Student: An arginine stands out at this site, on a helix beside two phenylalanines. What protein is it, and how does the binder meet it?

Target sequence: MGRMTGTFNRQVYDVVRRIPRGTVATYGQVAALAGRPRAARFVGFALHANPEPGVIPCHRVVFRDGSLAPGFAFGGPDEQRRLLEAEGVAFVPPDDGSENAGAGGWRVDLDRCQWRA

Starting binder: SIGLSLEDLLGLSFEEATNILMEAMIEAESDSDFREARGLMAQVFEYWRKKKGLDPKDIKAAFKAIEDNDDKKLYEAYSRMLKKAQ

Tutor: The target comes from a bacterial bifunctional methyl transferase/endonuclease, and those residues are its R41, F42 and F45. The 86-residue minibinder covers them mainly with helices 2 and 5, while helix 4 and the following loop also reach R41. All structures here are computed, and their implications for binding have not been tested in the lab.

Student: Each step mutates the incumbent, the best binder so far. What does F34N do?

Tutor: Predicted binding is much stronger, so N34 is carried forward. On helix 3, F34 only grazes target R41, and the asparagine has no lasting target contact. Removing a bulky ring near R41 may help, but the contacts don't explain so large a gain.

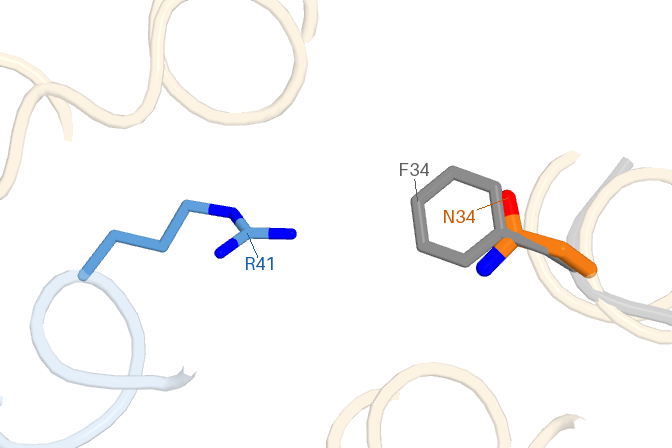
F34N beside target R41, with the old side chain gray, the new one orange and target residues blue. In every panel, a dashed line is a polar contact in that particular model; the text counts only contacts that most of the models share.

Student: What about M25S/I66L/K72E?

Tutor: That is a far poorer predicted binder, with no reliable placement. In the incumbent, M25 and I66 rest against target F42, while K72 touches target F63 and hydrogen-bonds to target S67. Less cover for F42 or a negative charge near target D65 could be responsible, but the step doesn't separate them.

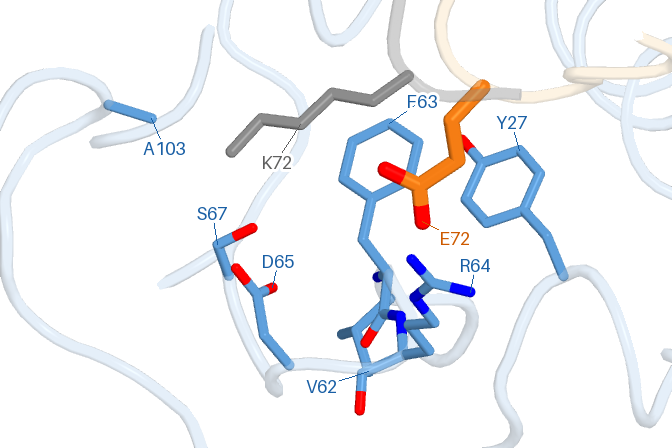
K72E, overlaid on the earlier pose, near target F63, D65 and S67.

Student: And I2S/E23F/I66V?

Tutor: The modelled interaction gets much weaker, and the pose is uncertain. Binder I2 lies in a loop without steady target contact. E23, on helix 2, hydrogen-bonds to the backbone of target T7, which a phenylalanine side chain cannot do, though shortening I66 may also contribute.

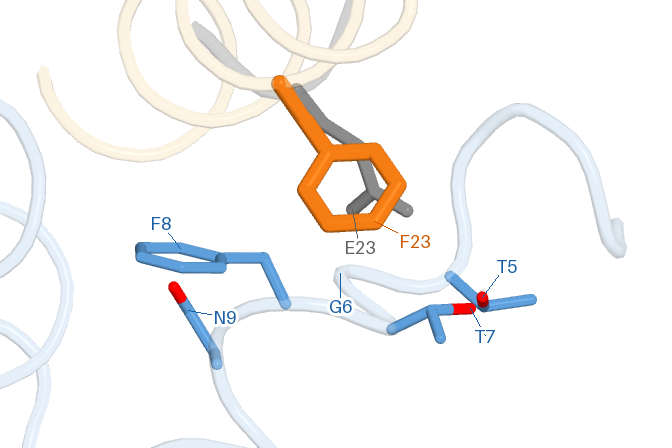
E23F, overlaid on the earlier pose, beside target G6, T7 and F8.

Student: How does E76D fare?

Tutor: Predicted binding is essentially unchanged, and the incumbent keeps E76. Either acid on helix 5 leans against target P70, so that contact seems to tolerate a shorter side chain.

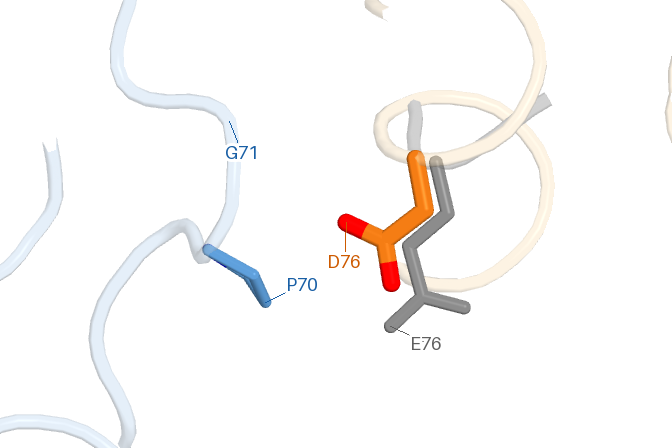
E76D next to target P70 and G71.

Student: What happens with T18N?

Tutor: It is expected to hurt badly, leaving no dependable pose. T18, on helix 2, just brushes target F45. Asparagine is more polar and may suit that aromatic neighbour or the helix less well, but such a light contact hardly explains the loss.

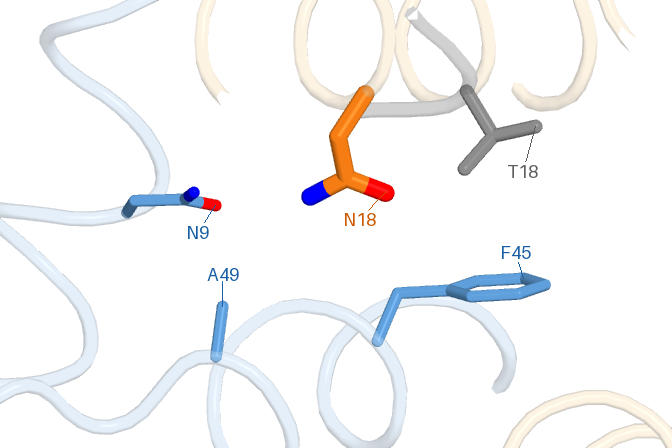
T18N with target N9, F45 and A49.

Student: And Y78M?

Tutor: Predicted binding is much weaker. From helix 5, the tyrosine spans target F45 and H48, whereas methionine keeps only F45. Binder Y75 also loses its contact with H48, suggesting that the broad ring supports the packing around that histidine.

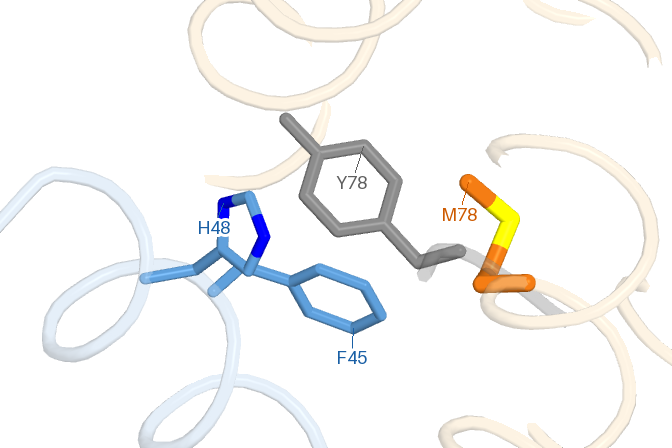
Y78M beside target F45 and H48.

Student: What does L74A do on the same helix?

Tutor: The modelled interaction gets weaker. Leucine nestles among target R41, F42 and F45, while alanine scarcely reaches R41 and F45. It probably leaves the hydrophobic centre of the site underfilled.

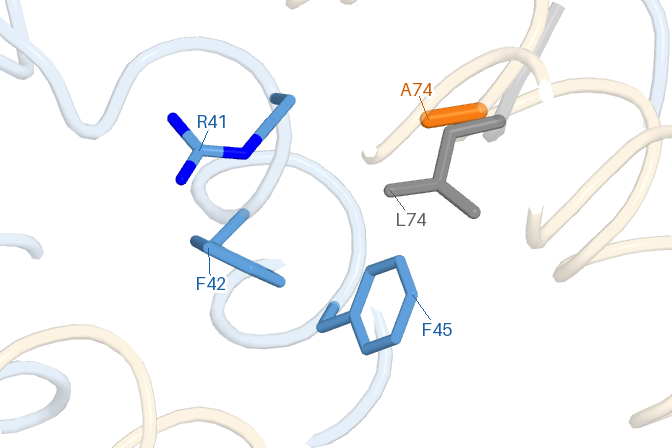
L74A among target R41, F42 and F45.

Student: How about G3A/I66V/Y75F?

Tutor: It is a much poorer predicted binder. Loop position 3 has no steady target contact either way. V66 keeps the backbone hydrogen bond to target R41 but loses target F42. F75 retains most of the tyrosine's packing, but loses target Y27 and the hydrogen bond to the backbone of target G71.

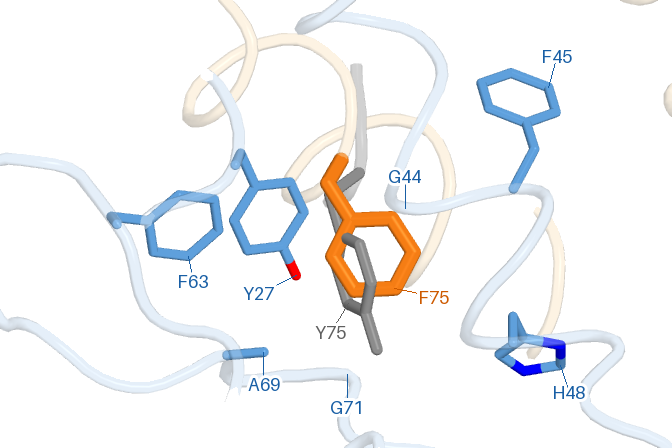
Y75F within the combined mutation, near target Y27, H48, F63 and G71.

Student: What is the outcome for N19W?

Tutor: Predicted binding is far weaker, and no trustworthy pose emerges. N19, on helix 2, hydrogen-bonds to target N9. Tryptophan is probably too bulky to take over that small polar contact.

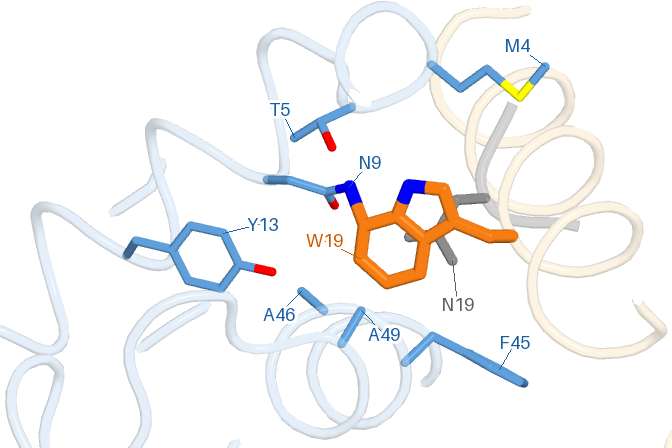
N19W near target N9, F45 and A49.

Student: And Y75F alone?

Tutor: It is expected to hurt. Without the hydroxyl, the contacts with target Y27 and the G71 backbone disappear again, and binder Y78 and S79 lose hold of target H48. The loss is smaller than with G3A/I66V/Y75F, so one or both of those other mutations probably added to it.

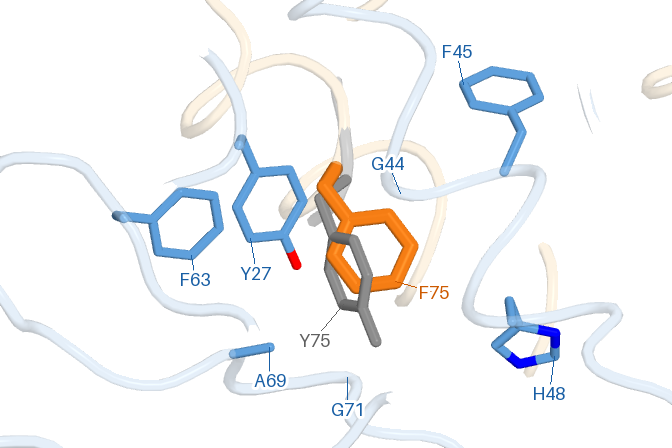
Y75F alone, with target Y27, H48, F63 and G71.

Student: What does N69W do in the loop before helix 5?

Tutor: The modelled interaction gets far weaker, with no convincing placement. Binder N69 both lies against target R41 and hydrogen-bonds to it. The large double ring may sacrifice that bond without fitting alongside the arginine.

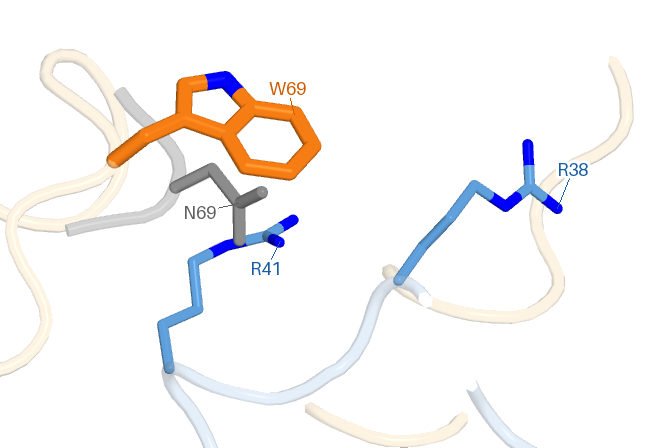
N69W beside target R38 and R41.

Student: And S79N?

Tutor: This is a far poorer predicted binder, and its pose is unresolved. The serine on helix 5 hydrogen-bonds to target H48. Asparagine can form hydrogen bonds too, so its extra size or different geometry may be the trouble.

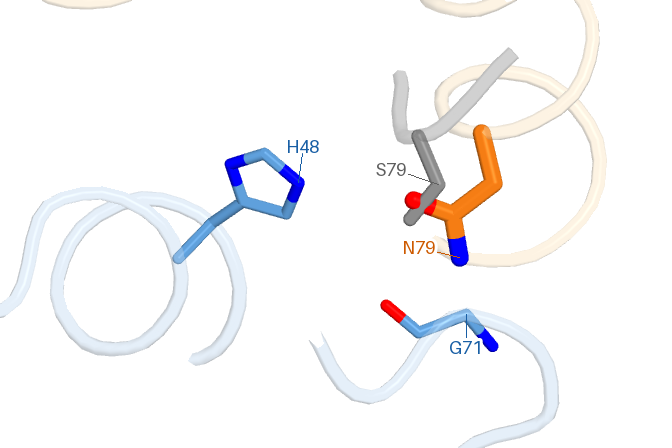
S79N near target H48 and G71.

Student: How does I66R compare?

Tutor: Predicted binding is much weaker, with no settled pose. From helix 4, I66 offers its backbone to target R41 and its side chain to target F42. Arginine would replace that hydrophobic side chain with a positive charge beside R41, a likely source of repulsion.

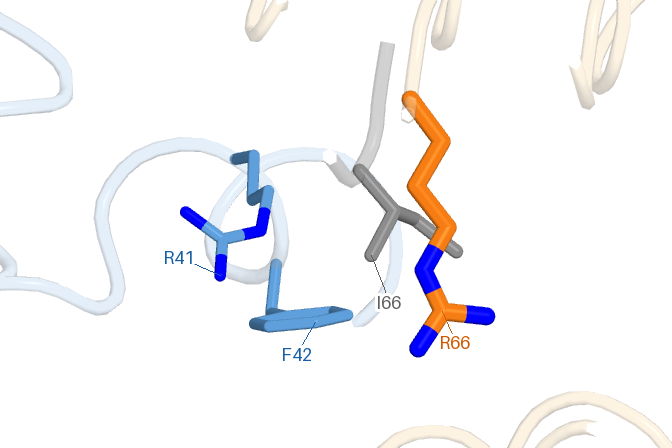
I66R next to target R41 and F42.

Student: What about E23R?

Tutor: It is expected to hurt greatly, and the binder cannot be placed reliably. E23 fits against target G6 and T7 and hydrogen-bonds to the T7 backbone. An acid suits the exposed amide groups at the start of a helix, whereas arginine's side chain cannot accept their hydrogen bonds, which may explain the loss.

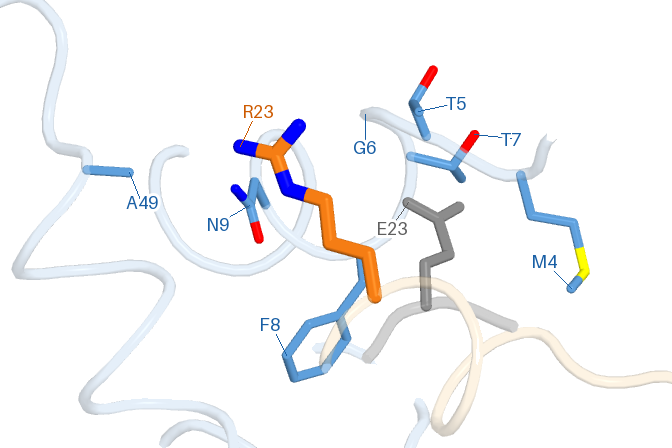
E23R beside target G6, T7 and F8.

Student: And E15L?

Tutor: The modelled interaction gets stronger, and L15 joins N34 in the incumbent. E15, on helix 2, touches target A49 and hydrogen-bonds to its backbone. Leucine gives up that bond but covers both target H48 and A49, while binder T18 and N19 settle onto target F45. The added packing apparently also outweighs the loss of binder Y75's hydrogen bond to target G71.

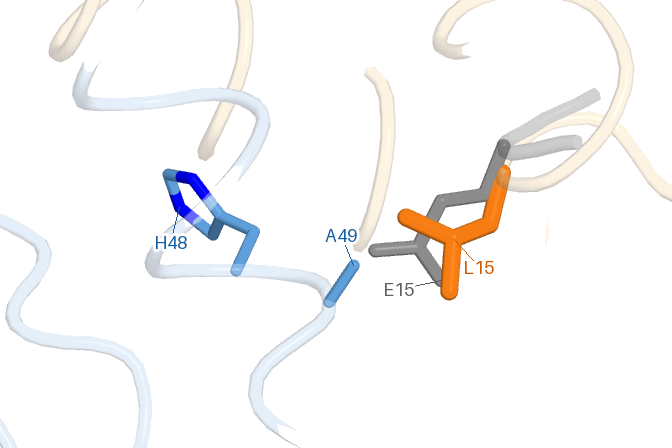
E15L with target H48 and A49.

Student: What does E23K/N69T/L74Y do?

Tutor: Predicted binding is far weaker, without a credible pose. In this incumbent, E23 hydrogen-bonds to the backbone of target F8, N69 holds target R41, and L74 fills the centre. The charge reversal echoes E23R, but threonine could also disturb the R41 contact, and tyrosine could crowd the centre.

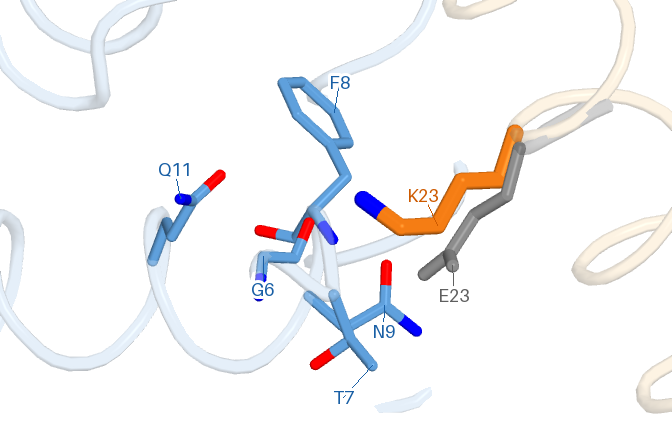
E23K, overlaid on the earlier pose, near target T7, F8 and N9.

Student: And M22A/F63L/N69Y?

Tutor: That is a better predicted binder, and all three mutations are kept. On helix 2, A22 still touches target F42 and F45 but lacks methionine's reach to target F8. Binder position 63, on helix 4, makes no steady target contact before or after. Y69 loses the hydrogen bond to target R41 but lies against both it and target R38. Aromatic rings can pair well with arginine, and tyrosine may fit where tryptophan did not, though the accompanying mutations prevent crediting it alone.

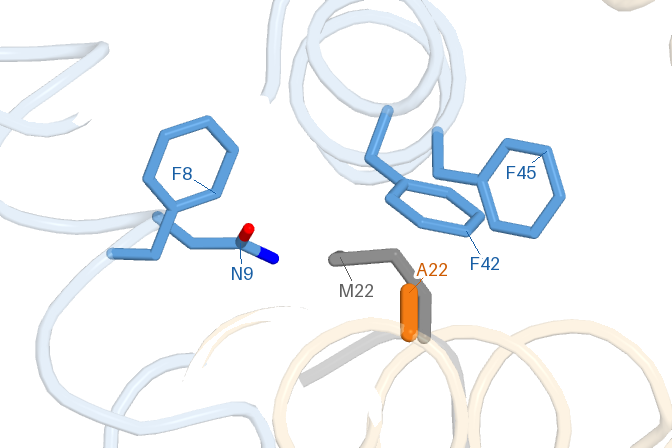
M22A among target F8, F42 and F45.

Student: Which design comes out best overall?

Tutor: The one carrying E15L/M22A/F34N/F63L/N69Y. Its predicted binding is much stronger than the starting binder's, and its interface is modelled with confidence.

Final binder: SIGLSLEDLLGLSFLEATNILAEAMIEAESDSDNREARGLMAQVFEYWRKKKGLDPKDIKAALKAIEDYDDKKLYEAYSRMLKKAQ

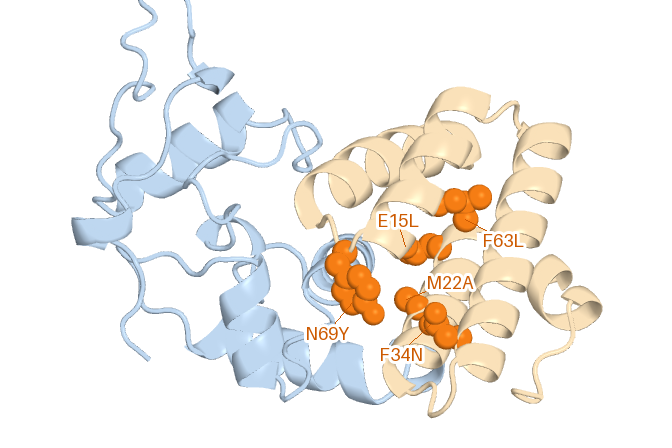
The whole final complex, with the target pale blue, the binder pale orange and side chains that differ from the start as orange spheres.

Student: So what does this target want from a binder?

Tutor: The predictions favor hydrophobic cover for target F42 and F45, supplied by binder A22, M25, I26, I66 and L74. Around target H48, they favor leucine at binder position 15 and tyrosines at 75 and 78. Target R41 takes a backbone hydrogen bond from binder I66 and, in the best combination, packing from Y69. The preferred polar residues on the binder are glutamate at 23, facing the backbone of target T7 and F8, and the compact T18, N19 and S79, with asparagine rather than phenylalanine at 34.

They argue against a positive charge at binder positions 23 or 66, tryptophan at 19 or 69, and asparagine at 18 or 79. Shrinking L74 to alanine, removing the hydroxyl of Y75 or trading the ring of Y78 for methionine is also expected to hurt.